# Side-chain replacements in a nanobody against UPF0102 protein ZBT109_0891

The target was UPF0102 protein ZBT109_0891 from Pseudomonadota.

Target sequence: MGTLPARPSDTGPAHISVVTPPPLPAPRGRALGQRMETLACRYLERHGLQLRTRNHHARYGELDLVMTDRDTCVFVEVRYRQHSQHGSPFDSVTPRKQQRLILAAQHYLMQHALDMPCRFDIIGLSGTVQAPDITWMRHAFDAC

Starting nanobody, numbered sequentially: EVQLVESGGGLVQAGGSLRLSCVASGITLGNHAIAWYRQPPGNERDWVATIFMSFTVYADSVKGRFTVSRDNAKNTLYLQMNSLEPEDTATYYCWDFLSEIWGQGTLVTVSS

A model of the two together, with the target as the first chain:
Amino acid sequence: MGTLPARPSDTGPAHISVVTPPPLPAPRGRALGQRMETLACRYLERHGLQLRTRNHHARYGELDLVMTDRDTCVFVEVRYRQHSQHGSPFDSVTPRKQQRLILAAQHYLMQHALDMPCRFDIIGLSGTVQAPDITWMRHAFDAC
Amino acid sequence: EVQLVESGGGLVQAGGSLRLSCVASGITLGNHAIAWYRQPPGNERDWVATIFMSFTVYADSVKGRFTVSRDNAKNTLYLQMNSLEPEDTATYYCWDFLSEIWGQGTLVTVSS
């Protein structure tokens, strides 16, 4: 009788461990992505930004983090590269992805009735969850 | 009630320039995400560029040659097309993502 591999939890929802660990509902890549978004969010909070929303879903796309930086609404794309230094995390935001981000931002601002300046930032992460290398690109698209 | 009307199309030689207009009525373009699309003869509509507030995004095939701009006083979106190539021959449409309305299109023909 083969035991399924236990899925390591990168998130750490460990205060509830009633169930003997078998695997796993979420795919490993998805759990890792959520951990990286949490690290990005905490990093930005340490730099004075305030979280509005995580994982906003809209018809044309989704927003990883929506933050406030003083009076500016900041839409943050979180990119993670586990091992590669070939390209910067910033090199792979395609025009199609940029369009989807812009359309998701329009939806967010309309849905929340916000009339404030906005910008798009990228947080690039590499390394491990325990020792991430974080790069923050402010105004990653055209400036307001 | 909502209408988008494109104009400015025509025949131009390769290497030339043309400016298209998209005039809106029934809506105020201000904070709308608006895009230019084009449909080459016998093909599907392809995305060209999108503008939202001060942000612009271009398809790779037109980046550096085409520029989108907006004049809010005239409720008009522009597409400045430079260094035109025969592959840019298409009917050009504007599209409002919020109201989901197409314009009627304006034909651009680029001859070699």

All structures here were modelled, and every effect on binding was predicted from those models rather than measured.

## F to W at position 52

The binder's F52, in CDR2, lay against target helix residues I102, Q106 and L109. Scored the tryptophan mutant. Verdict: a predicted gain, and it became the working design. In an adjusted pose, W52 kept those neighbours and added A105 and strand residues C118 and F120. The larger ring probably bridged helix and strand more fully.

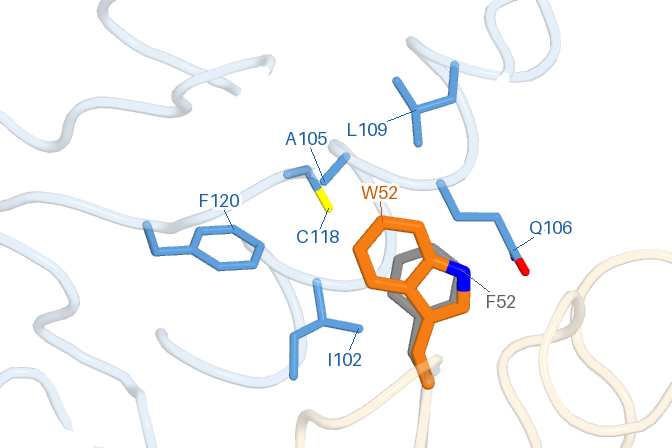
F to W at position 52, with the old side chain gray, the new one orange, and target residues including I102, L109 and F120 blue. The close-ups each come from a single predicted structure, whose polar contacts are dashed; some don't hold up in repeat predictions, and the text doesn't count them.

## E to D at position 100

E100, in CDR3, formed a salt bridge with the target's R59. The aspartate mutant — no predicted gain or loss, so E stayed. D100 made the same bridge, suggesting that either acid was long enough.

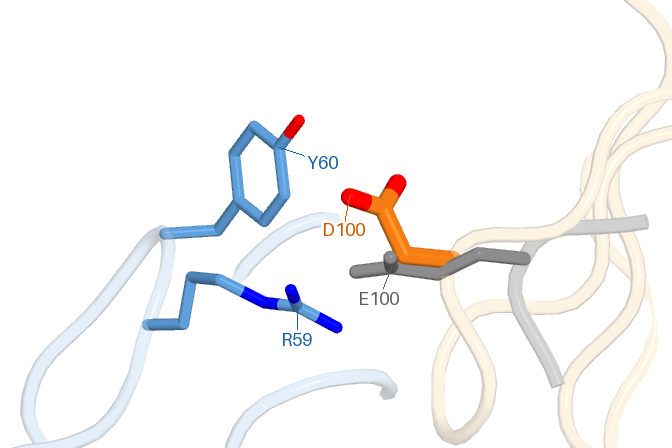
E to D at position 100, beside target R59 and Y60.

## L to V at position 98

L98, in CDR3, touched target Q106 and M110. The valine mutant was predicted to bind about equally, and L stayed. The binder repositioned, and V98 retained only M110, so the Q106 contact apparently mattered little.

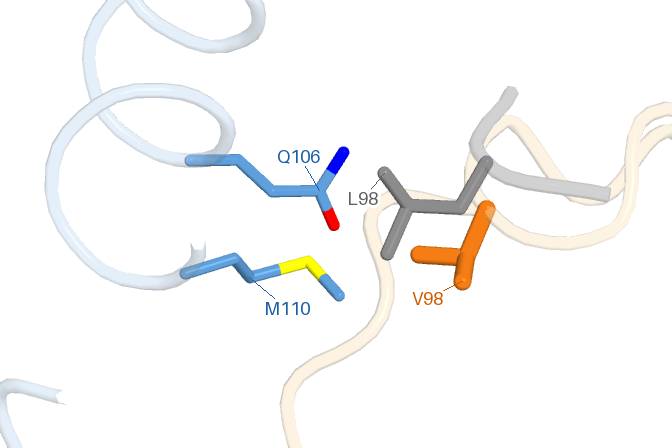
L to V at position 98, with the old binder laid onto the new pose near target Q106 and M110.

## V to L at position 57 and L to R at position 98

V57, in CDR2, rested on target P95, Q98 and I102, while L98 met Q106 and M110. Scored both replacements together. Verdict: a large predicted loss, and neither was kept. No reliable binding arrangement emerged. Crowding at 57 or charge beside M110 could have been responsible, but the effects could not be separated.

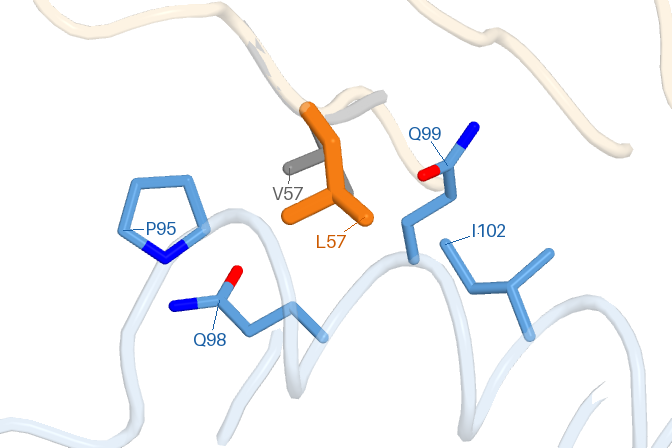
V to L at position 57, with the mutant laid onto the earlier pose near target P95, Q98, Q99 and I102.

## M to R at position 53

M53, in CDR2, touched the target's C118. The arginine mutant — a keeper, predicted to bind better, and the new working design. R53 preserved that contact and hydrogen-bonded to the backbone of target M116. Its long stem and hydrogen-donating tip probably let it do both jobs.

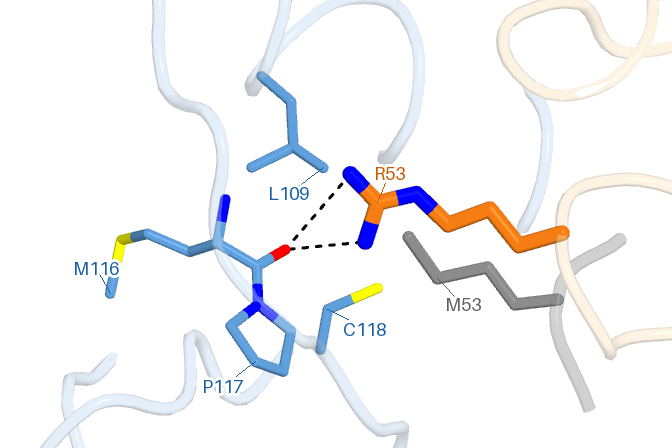
M to R at position 53, near target M116, P117 and C118.

## S to N at position 99

S99, in CDR3, had no consistent partner on the target. The asparagine mutant bound about equally by prediction, so S stayed. N99 found no partner either, which likely explained the indifference.

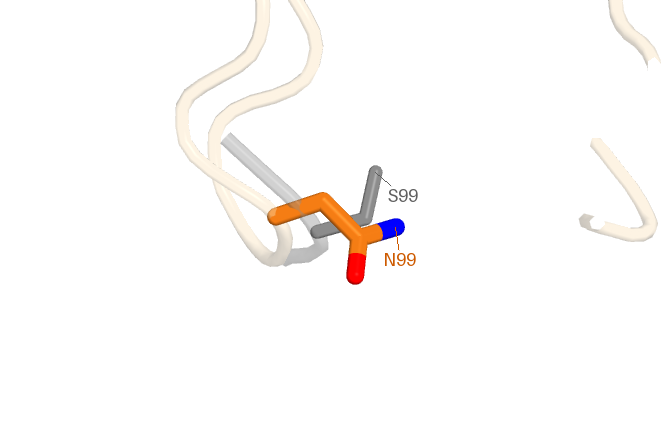
S to N at position 99, with no target residue close enough to draw.

## A to G at position 33

A33, in CDR1, hydrogen-bonded through its backbone to target Q106. Scored the glycine mutant. Verdict: a predicted loss, so A stayed. The bond survived, and a changed pose brought the binder's W95 to target Y60 and its F97 to Q106. These contacts did not explain the loss, though glycine may have loosened the loop.

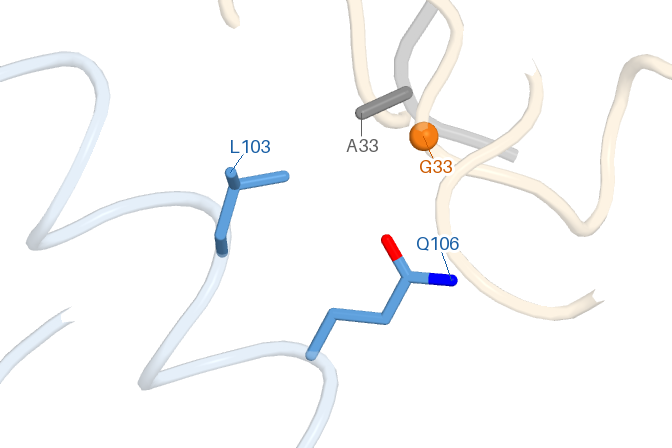
A to G at position 33, beside target L103 and Q106.

## W to M at position 52

The binder's W52 spanned target I102, A105, Q106, L109, C118 and F120. The methionine mutant — dropped, with far worse predicted binding. The model could not place it convincingly on the target. A slender, flexible chain presumably could not replace a broad aromatic ring.

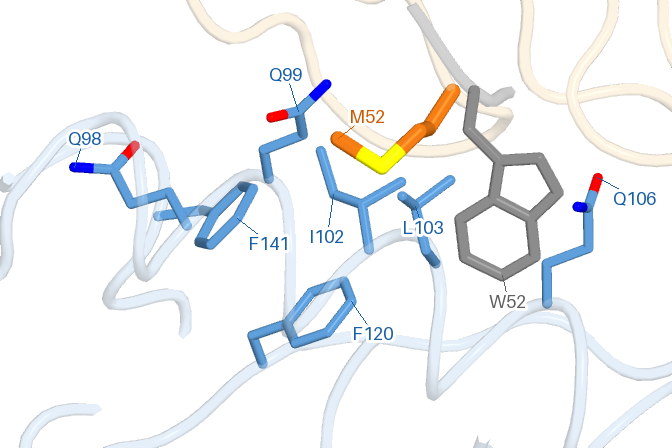
W to M at position 52, with the mutant laid onto the earlier pose near target I102, Q106 and F120.

## F to Y at position 55

F55, in CDR2, sat against target I102, C118 and F120. The tyrosine mutant was predicted to bind worse and was discarded. Y55 touched I102, F120 and F141 and hydrogen-bonded to the C118 backbone. That bond may not have repaid the cost of bringing a hydroxyl into largely nonpolar surroundings.

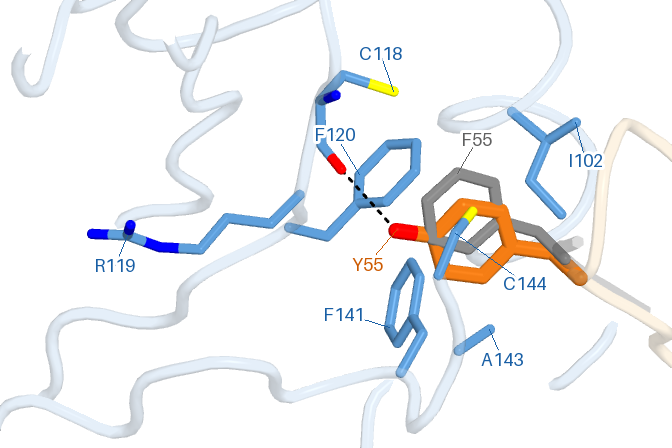
F to Y at position 55, among target I102, C118, F120 and F141.

## W to E at position 95 and E to L at position 100

In CDR3, W95 leaned on target P5 and R7, and E100 paired with R59. Scored the double mutant. Verdict: a large predicted loss, leaving the working design unchanged. E95 made no lasting contact, while L100 lay against R59 and Y60 without a charge to offer. Losing the ring, the salt bridge or both could have accounted for it.

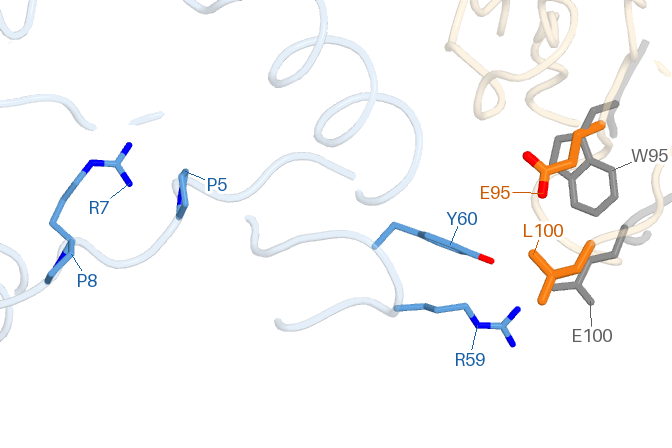
W to E at position 95 and E to L at position 100, near target P5, R7, R59 and Y60.

## R to N at position 53

The binder's R53 bonded to the target's M116 backbone and touched C118. The asparagine mutant — dropped, and predicted to bind far worse. N53 lost both partners, probably because it was too short. The binder moved, its N31 backbone bonding to target Q106 and its W95 meeting Y60 and L103, but this did not compensate.

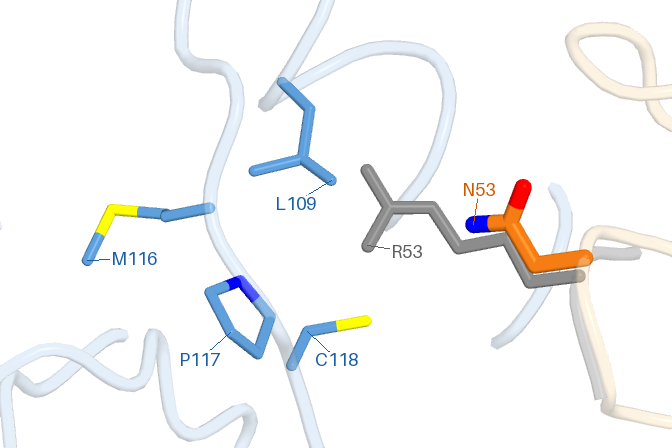
R to N at position 53, near target M116, P117 and C118.

## L to I at position 98 and E to K at position 100

The binder's L98 contacted target Q106 and M110, and E100 was salt-bridged to R59. The double mutant was expected to bind far worse and was set aside. It yielded no trustworthy pose. Repulsion between K100 and R59 was a plausible cause, especially as valine had been tolerated at 98, but neither replacement was tested alone.

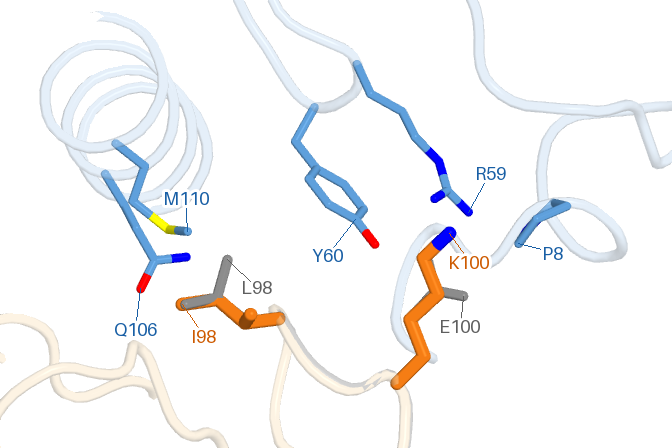
L to I at position 98 and E to K at position 100, with the mutant laid onto the earlier pose near target R59, Q106 and M110.

## F to L at position 55

The binder's F55 nestled against target I102, C118 and F120. Scored the leucine mutant. Verdict: a predicted loss, so F stayed. As the binder resettled, L55 left C118, kept I102 and F120, and reached F141 through C144. The binder's W52 and R53 also touched C144, and S54 bonded to the A143 backbone. Together with the tyrosine result, this suggested that a flat, nonpolar ring mattered more than extra contacts with the target's tail.

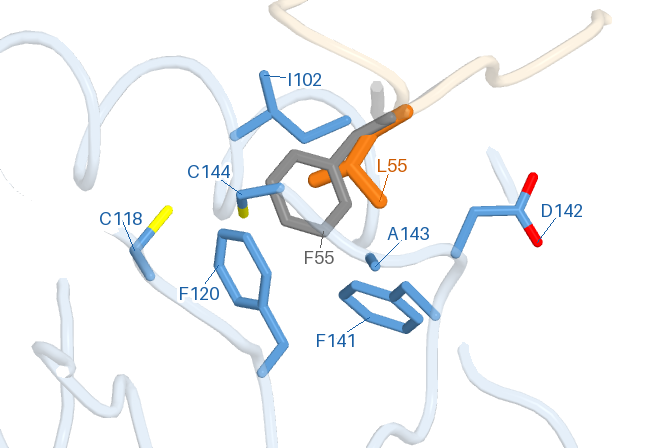
F to L at position 55, near target I102, F120 and F141 through C144.

## R to L at position 53

The binder's R53 engaged target C118 and the M116 backbone. The leucine mutant — dropped, with weaker predicted binding. L53 only grazed C118, and a rearranged pose gave N31 and W95 the same new contacts seen with asparagine. Methionine and leucine lacked a donating tip and asparagine lacked reach, so arginine's advantage probably came from having both.

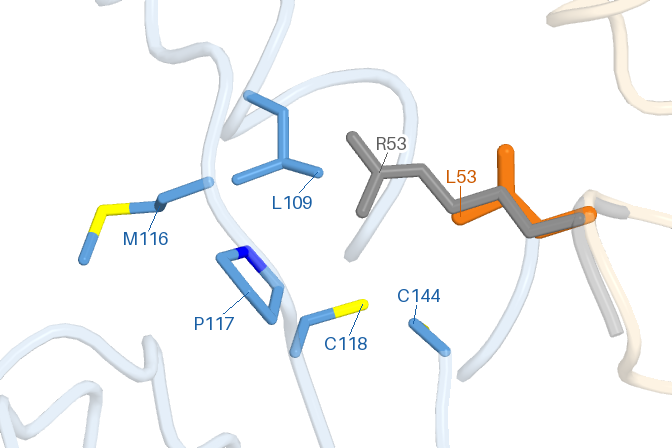
R to L at position 53, near target L109, M116 and C118.

## S to R at position 54 and F to M at position 97

S54, in CDR2, had no regular target contact, while F97, in CDR3, touched target Y60 and L103. The double mutant was predicted to bind better and became the working design. R54 hydrogen-bonded to the C118 backbone and lay against D142, forming a salt bridge. M97 kept Y60 and L103 and added Q106, and a change of pose brought the binder's W95 against Y60 and L103. The new polar bonds or the repacked CDR3 could have helped, and neither replacement could be credited alone.

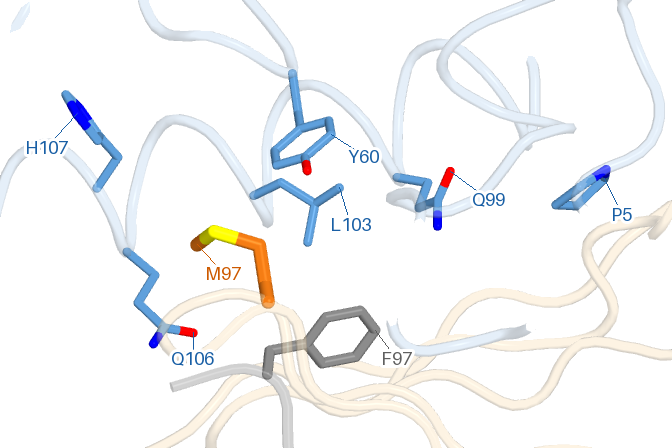
F to M at position 97, near target Y60, L103 and Q106.

## What the predictions favored for this target

The best design carried W52, R53, R54 and M97. It was predicted to bind far better than the starting nanobody, with a confidently modelled interface.

Final sequence: EVQLVESGGGLVQAGGSLRLSCVASGITLGNHAIAWYRQPPGNERDWVATIWRRFTVYADSVKGRFTVSRDNAKNTLYLQMNSLEPEDTATYYCWDMLSEIWGQGTLVTVSS

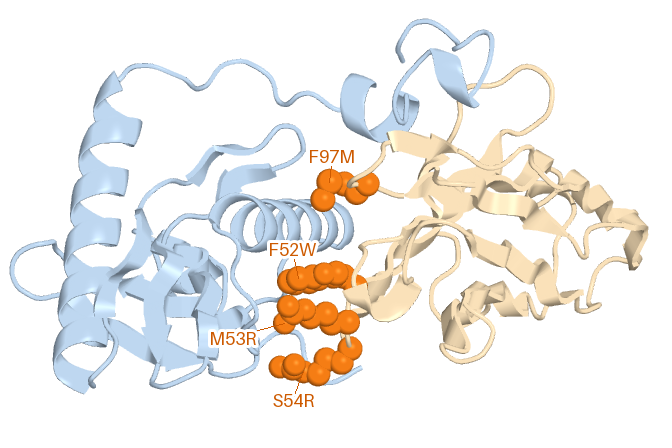
The whole final complex, with the target pale blue, the binder pale orange, and side chains that differ from the start as orange spheres.

The predictions favored aromatic CDR2 side chains between the target's I102–L109 helix and its C118–F120 strand: tryptophan at 52 and phenylalanine at 55. Beside them, position 53 did best with a long hydrogen-bond donor reaching the M116 backbone. Arginine at 54, facing C118 and D142, and methionine at 97, against Y60 and L103, were favored as a pair.

Position 100 accepted either acid opposite target R59, 98 accepted leucine or valine against M110, and 99 took serine or asparagine. The binder's W47, T50, V57 and D60 covered the helix around target P95 and Q99, though none was varied alone. A33 held Q106 through its backbone.

The predictions argued against methionine at 52, shorter side chains at 53, tyrosine or leucine at 55, and glycine at 33. Leucine at 57, arginine at 98, and removing W95 or the acid at 100 also looked risky, but appeared only in double mutants. Extra contacts alone were a poor guide, since several mutants gained them and were still predicted to bind worse.